User: The target is Cupin 2 conserved barrel domain-containing protein, from bacteria.

Target sequence: MNISEDIGTKLLFENDRVRVWDLALAPGESTGMHRHENDYLYVVIGGGTLRGVSSDGTKREARDMVDGHVQWRDVDGEDVHEAINVGDESWRNIIVELKG

Starting antibody Fv, numbered sequentially along each chain: VH: QVQLQQSDAELVKPGASVKISCKASGYTSTVLLMHWVKQKPEQGLEWIGYIRAYFDLIKYNEKFKGKATLTADKSSSTAYMQLNSLTSEDSAVYFCKMLPLQYWGQGTTLTVSS VL: DIVMTQSQKFMSTSLGNRVSVTCKASQNVFIFVAWFQQKPGQSPKTLIYSADDRQSGVPDRFTGSGSGTDFTLTINNVQSEDLAEYFCQQLYSIPLTFGGGTKLEIK

The predicted pose of the binder on its target:
Amino acid sequence: MNISEDIGTKLLFENDRVRVWDLALAPGESTGMHRHENDYLYVVIGGGTLRGVSSDGTKREARDMVDGHVQWRDVDGEDVHEAINVGDESWRNIIVELKG
Amino acid sequence: QVQLQQSDAELVKPGASVKISCKASGYTSTVLLMHWVKQKPEQGLEWIGYIRAYFDLIKYNEKFKGKATLTADKSSSTAYMQLNSLTSEDSAVYFCKMLPLQYWGQGTTLTVSS
Amino acid sequence: DIVMTQSQKFMSTSLGNRVSVTCKASQNVFIFVAWFQQKPGQSPKTLIYSADDRQSGVPDRFTGSGSGTDFTLTINNVQSEDLAEYFCQQLYSIPLTFGGGTKLEIK
Repeated sequence: MNISEDIGTKLLFENDRVRVWDLALAPGESTGMHRHENDYLYVVIGGGTLRGVSSDGTKREARDMVDGHVQWRDVDGEDVHEAINVGDESWRNIIVELKG
Repeated sequence: QVQLQQSDAELVKPGASVKISCKASGYTSTVLLMHWVKQKPEQGLEWIGYIRAYFDLIKYNEKFKGKATLTADKSSSTAYMQLNSLTSEDSAVYFCKMLPLQYWGQGTTLTVSS
Repeated sequence: DIVMTQSQKFMSTSLGNRVSVTCKASQNVFIFVAWFQQKPGQSPKTLIYSADDRQSGVPDRFTGSGSGTDFTLTINNVQSEDLAEYFCQQLYSIPLTFGGGTKLEIK
């Protein structure tokens, strides 16, 4: 299993405290399996529907999210998963990863 | 290296069905996202749909619902497209295209001739 | 459905010149546009994805630009092997529609 440390598609900004990522997924695309080791939040742009898959293959329920939705995620140790755009339109969000 | 190998050209009569295959070498089903594209001379390219084999997630261009059925065999990394109730309008070259690696199959020519 | 328009069906140029192939979307598709090259009897080949990201193995004389509704594929220093048909495709919303194509030839 090839597990990425990149949690978005493009790194936008980084300093000692944060990394900011752009995540863009066309219909049917996914992040691939990736690892989160830091707490993060994301801000949804335009809305859409994602479905997560855990590292053990468990499929999560699809989540419909609206434009401007902010989602916080606590990471205890690590979280390894894949997110798939199951909607009819491209998915976009901004991810703020908190270092340290 | 990843390669997409499509099944051979088909010559069929109107009203028949065909099933075109597209095999991806060296790929696991968890990342296989296969698109299908129709190309007729002078009419350009048309997107038919995609299948994501691991999830059995399938989306169609509404124009092709009922005409095309997309399936996949996850164990062999092979995607299939069945075309039903063939008419001369279905004569075309059909391509599979795999994401994320942006590879195209070699194309399968379908000729529907009375 | 989003209509992708390539207003020039044919373009002529000379070796070494710069040419620009344009593609206009009927609505905002953000950066979700890809460009393909197709030679007669061959499969399409991906040149550009996400508006300006060059596919691995594609010469750097091919560049993509644009966002929103207006997109351009620019070919610098045109070579004889660049004689082909070029298509754009929007990947923003299903159905994932293609432009009508632009055939490039050398005078």

Advisor: All structures and binding outcomes here come from computed predictions rather than measurements.

User: What does light-chain Q55H, in CDR-L2, do in the first round?

Advisor: The calculation has no clear preference, so the starting design remains the baseline. Neither glutamine nor histidine makes steady contact with the target, which probably leaves the swap little to influence.

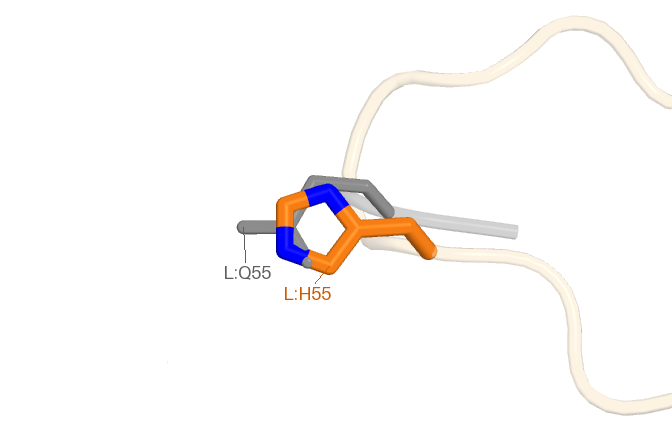
Light-chain Q55H, with the old side chain gray and the new one orange; target residues, blue in close-ups, are too distant to appear here. Here and below, any dashes link polar atoms that lie close in one sampled model; a bond that most other predictions lack is treated as absent in the text.

User: What about heavy-chain L57S, in CDR-H2?

Advisor: It is disfavored by the calculation, and leucine stays. Leucine rests against target V86, whereas the serine variant cannot be placed on the target with confidence. A small polar side chain probably fails to replace that hydrophobic contact, though there is no reliable structure to confirm it.

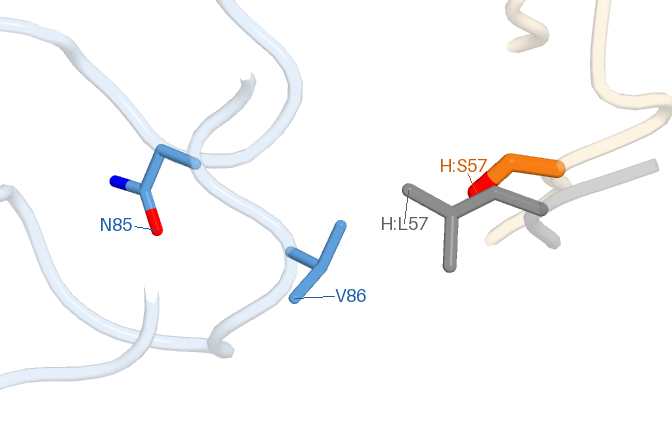
Heavy-chain L57S, shown with target N85 and V86.

User: How does heavy-chain V31N, in CDR-H1, fare?

Advisor: The calculation favors it, and it joins the baseline. Valine has no steady target contact, while asparagine just grazes target E82. A polar amide may suit that acidic neighbor better, but so faint a contact does not fully explain the gain.

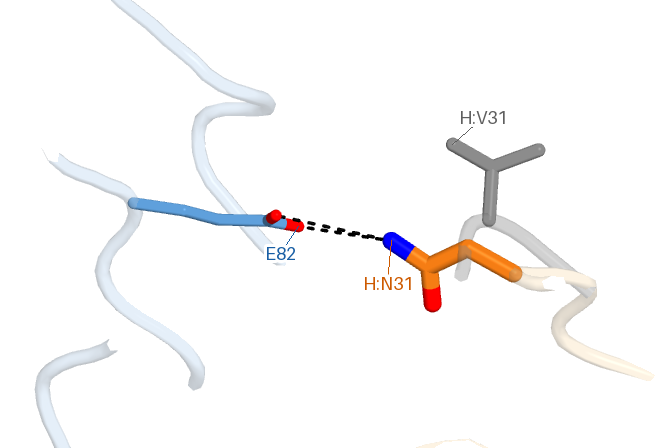
Heavy-chain V31N, shown with target E82.

User: And light-chain F32Y, in CDR-L1?

Advisor: This edit is disfavored, so the baseline keeps phenylalanine. Both rings lie against target A24 and S90, so the contacts alone do not account for the difference. Tyrosine's extra hydroxyl may be costly to bury without a good hydrogen-bond partner.

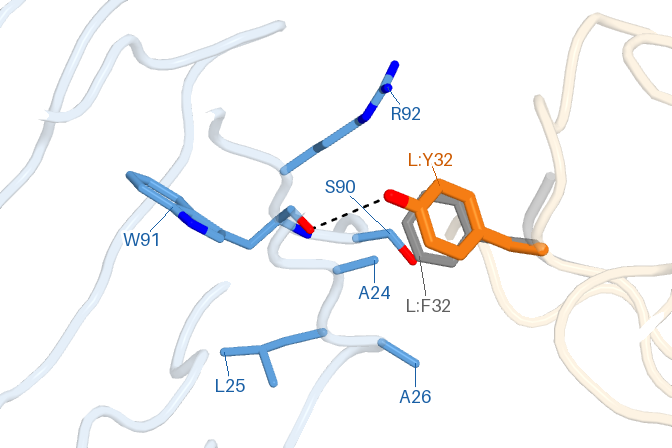
Light-chain F32Y among target A24, L25, A26, S90, W91 and R92.

User: What comes of light-chain D52T, in CDR-L2?

Advisor: Threonine is favored by the calculation and is carried forward. Neither it nor the original aspartate touches the target steadily. The edit removes a negative charge and adds a branched side chain, which might alter local electrostatics or loop shape, but no direct contact explains the result.

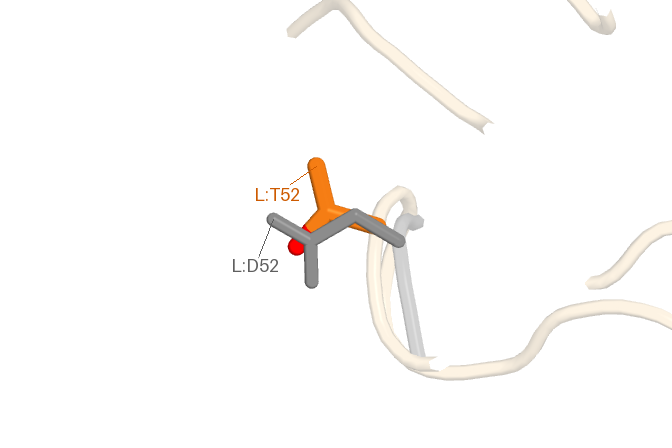
Light-chain D52T, with no target residue near enough to draw.

User: Does heavy-chain L99F, in CDR-H3, change anything?

Advisor: It comes out about level with the baseline, which retains leucine. Either side chain sits against target E29, and with the edit heavy-chain F55 also meets target E82. The site seems to have room for an aromatic ring without rewarding the extra bulk.

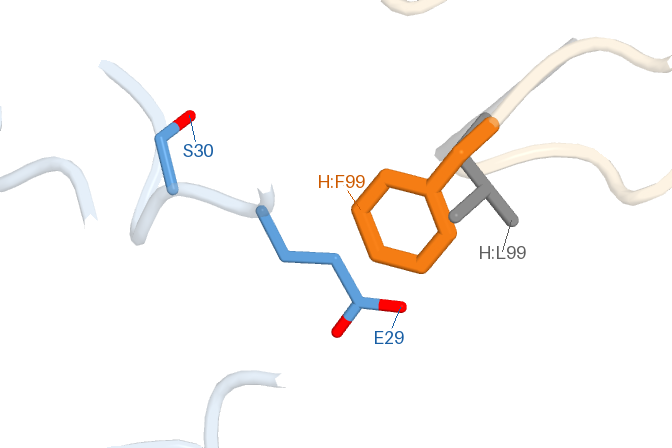
Heavy-chain L99F beside target E29 and S30.

User: How does the round with heavy-chain L57M go?

Advisor: The calculation is essentially indifferent, and leucine stays. Methionine preserves the contact with target V86 and also reaches target G28 and I84, but heavy-chain K59 loses its hydrogen bond to the backbone of target V86. These changes may offset each other. Unlike serine, methionine offers a sizable nonpolar surface, which plausibly lets it stand in for leucine.

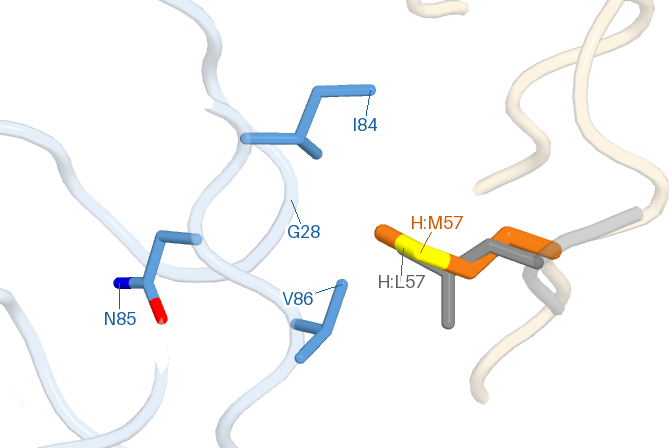
Heavy-chain L57M with target G28, I84, N85 and V86.

User: What happens with heavy-chain Y50R, in CDR-H2?

Advisor: It is strongly disfavored by the calculation and is dropped. Tyrosine presses against the target loop at P27 and G28 and hydrogen-bonds to the backbone of that glycine. With arginine, no dependable arrangement of the complex emerges. Arginine can donate hydrogen bonds too, but its flexible, charged side chain probably cannot reproduce the fit of a flat ring against proline and glycine.

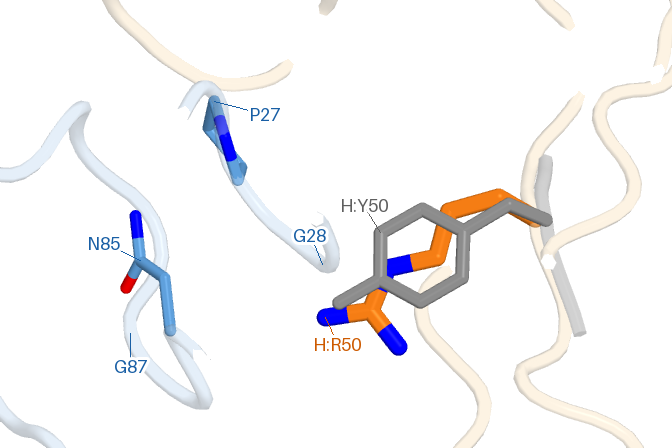
Heavy-chain Y50R with target P27, G28, N85 and G87.

User: And heavy-chain D56N, in the same loop?

Advisor: The calculation disfavors it, leaving aspartate in place. Aspartate makes only glancing contact with target K59, and asparagine has no steady contact at all. Since the two are similar in shape, the likely cost is the lost attraction between a negative charge and that lysine.

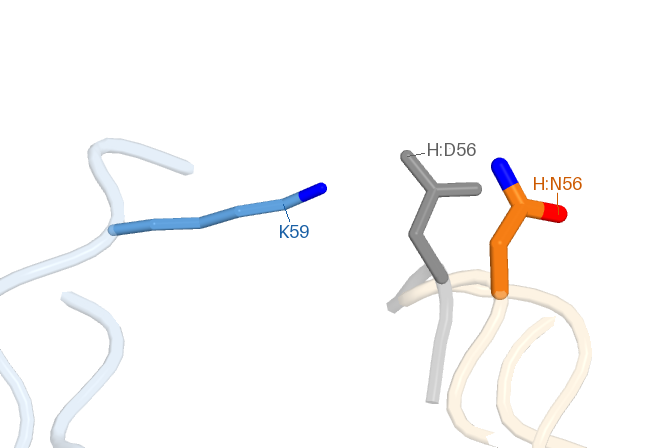
Heavy-chain D56N, shown with target K59.

User: What is the result for light-chain F30D, in CDR-L1?

Advisor: This one is favored, and it enters the baseline alongside heavy-chain V31N and light-chain D52T. Phenylalanine has no steady partner on the target, whereas aspartate forms a salt bridge with target R92. Nearby, light-chain Y92 gains a backbone hydrogen bond to target S90 and stops resting on target E89. Trading an unused hydrophobic ring for a complementary charge is the likeliest source of the predicted gain.

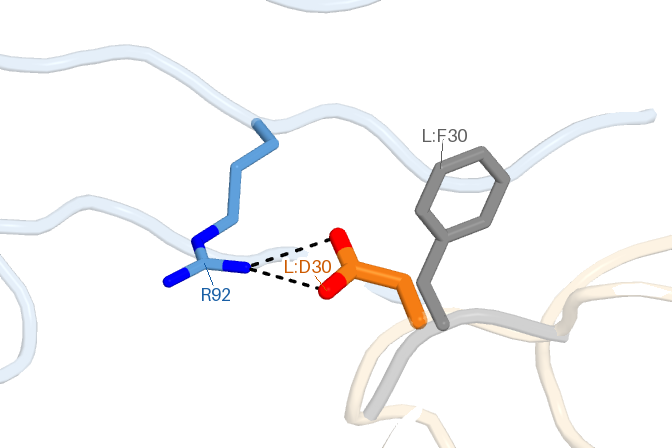
Light-chain F30D, shown with target R92.

User: How about heavy-chain L33S, in CDR-H1?

Advisor: Serine is disfavored by the calculation, so leucine remains. Leucine covers target G28 and E29, while serine only brushes the glycine. Heavy-chain Y54 picks up a backbone hydrogen bond to target K59, but that apparently does not make up for the lost packing against the target loop.

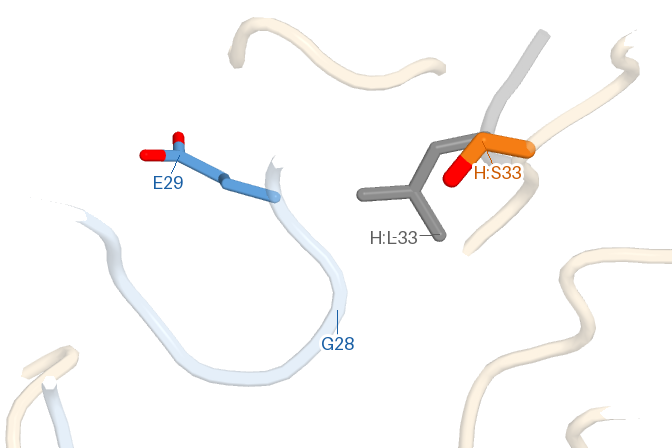
Heavy-chain L33S beside target G28 and E29.

User: What does heavy-chain L57K do?

Advisor: The calculation disfavors it heavily, and the baseline is unchanged. Lysine scarcely meets target V86, where leucine fits closely. Other heavy-chain interactions disappear too: the Y50 hydrogen bond to the target G28 backbone, the K59 hydrogen bond to the target V86 backbone, and the salt bridge that D56 makes with target K59 in the current baseline. Taken with serine and methionine, this suggests that the position needs nonpolar bulk, and that a positive charge here unsettles neighboring contacts.

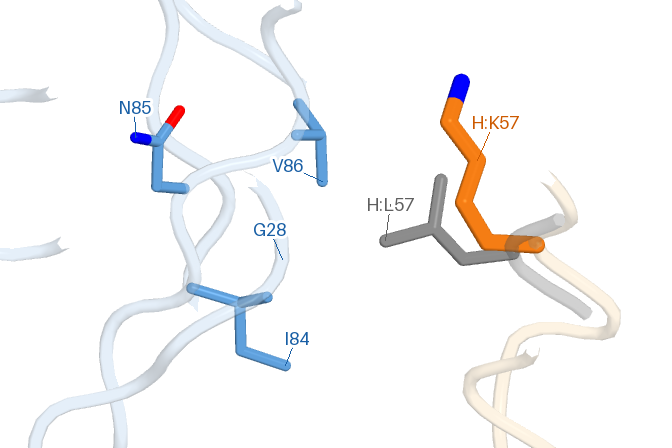
Heavy-chain L57K with target G28, I84, N85 and V86.

User: Where does heavy-chain Q102H, in CDR-H3, land?

Advisor: It is neither favored nor disfavored, and glutamine is kept. Neither residue engages the target steadily, so even in a loop that often dominates antibody interfaces, this position appears to contribute little directly.

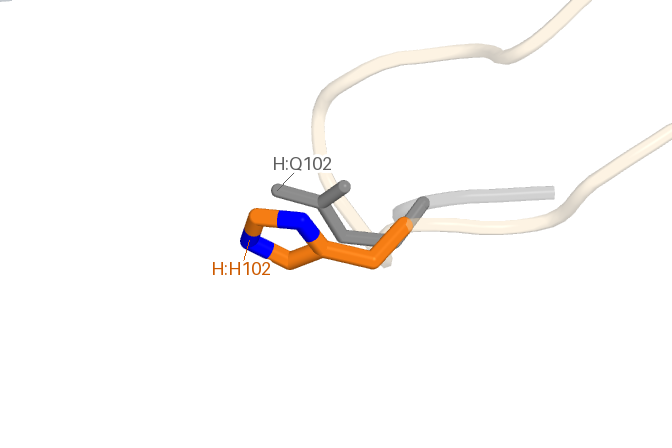
Heavy-chain Q102H, with no target residue close enough to show.

User: What about a round with light-chain F32H?

Advisor: Histidine is strongly disfavored, so phenylalanine stays. In the current baseline, phenylalanine nestles among target A24, L25, A26, S90 and R92, and of these histidine retains only S90. Also lost are the salt bridge from heavy-chain D56 to target K59 and a backbone hydrogen bond from light-chain Y92 to target S90. A smaller, more polar ring probably fills this site poorly. Together with tyrosine, it points to a preference for a fully nonpolar ring.

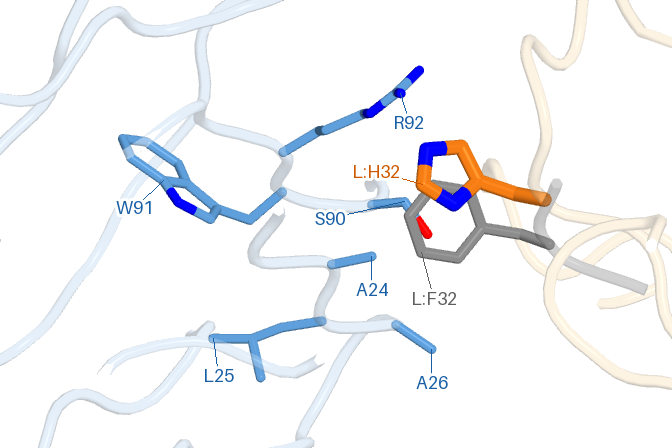
Light-chain F32H among target A24, L25, A26, S90, W91 and R92.

User: How does heavy-chain S29Y, in CDR-H1, compare?

Advisor: The calculation puts it on a par with the baseline, and serine is retained. Neither side chain has a steady target contact. Elsewhere, heavy-chain R52 gains a hydrogen bond to target S30 while heavy-chain D56 loses its salt bridge with target K59, possibly an even trade.

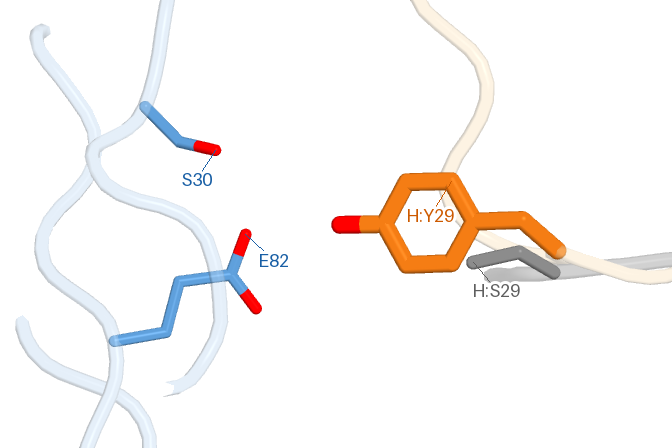
Heavy-chain S29Y, shown with target S30 and E82.

User: And light-chain Y92A, in CDR-L3?

Advisor: It makes little difference to the calculation, so tyrosine stays. Alanine keeps the backbone-to-backbone hydrogen bond with target S90, though the position's other backbone bond to that serine goes, as does the one from light-chain L91. Meanwhile, light-chain S93 gains a hydrogen bond to target E89. The position seems to work mainly through its backbone, which would explain why losing the ring is tolerated.

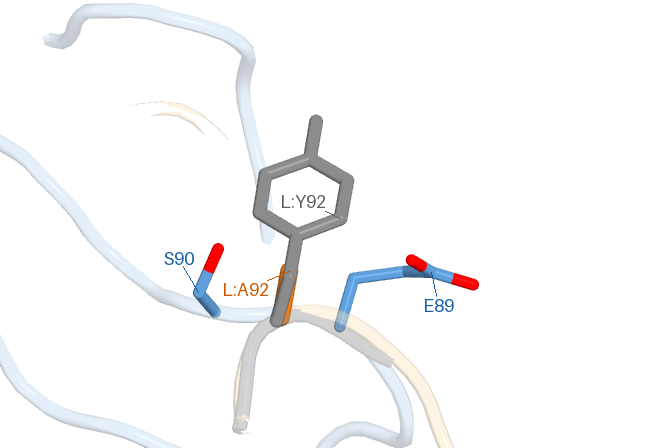
Light-chain Y92A beside target E89 and S90.

User: Which design comes out best overall?

Advisor: The one carrying heavy-chain V31N with light-chain D52T and F30D. The calculation strongly favors it over the start, and its interface is predicted with confidence.

Final design: VH: QVQLQQSDAELVKPGASVKISCKASGYTSTNLLMHWVKQKPEQGLEWIGYIRAYFDLIKYNEKFKGKATLTADKSSSTAYMQLNSLTSEDSAVYFCKMLPLQYWGQGTTLTVSS VL: DIVMTQSQKFMSTSLGNRVSVTCKASQNVDIFVAWFQQKPGQSPKTLIYSATDRQSGVPDRFTGSGSGTDFTLTINNVQSEDLAEYFCQQLYSIPLTFGGGTKLEIK

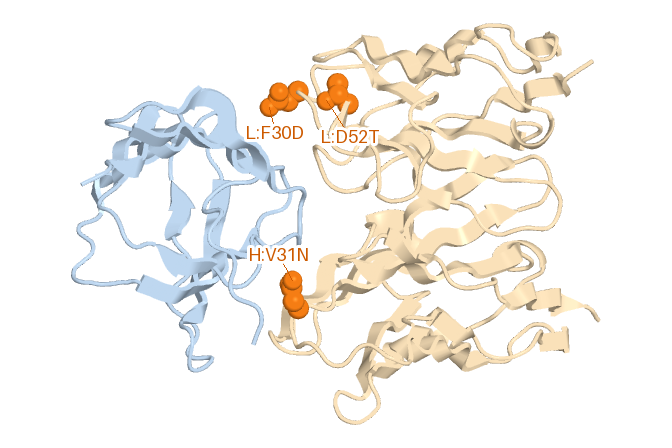
The whole final complex, with the target pale blue, the binder pale orange and the side chains that differ from the start as orange spheres.

User: What does this target want from a binder?

Advisor: The predictions favor close, largely nonpolar packing around target A24 to E29 and V86. That means phenylalanine at light-chain 32, tyrosine with its hydrogen bond at heavy-chain 50, leucine's bulk at heavy-chain 33, and leucine or methionine at heavy-chain 57. Heavy-chain 99 accepts leucine or phenylalanine. Heavy-chain F55 and light-chain I94 and L96 add modelled packing, though no edit tests them, and CDR-L3 uses its backbone to hydrogen-bond with target D88 and S90.

Around that core, the predictions favor acidic side chains facing the target's basic ones: light-chain D30 opposite target R92, and heavy-chain D56 opposite target K59. The final model also pairs light-chain D53 with target K10 and heavy-chain K59 with target D88, both untested. Asparagine at heavy-chain 31 and threonine at light-chain 52 are preferred for less clear reasons.

The changes to avoid, by these predictions, are serine at heavy-chain 33 or 57, a positive charge at heavy-chain 50 or 57, loss of the charge at heavy-chain 56, and a more polar ring at light-chain 32.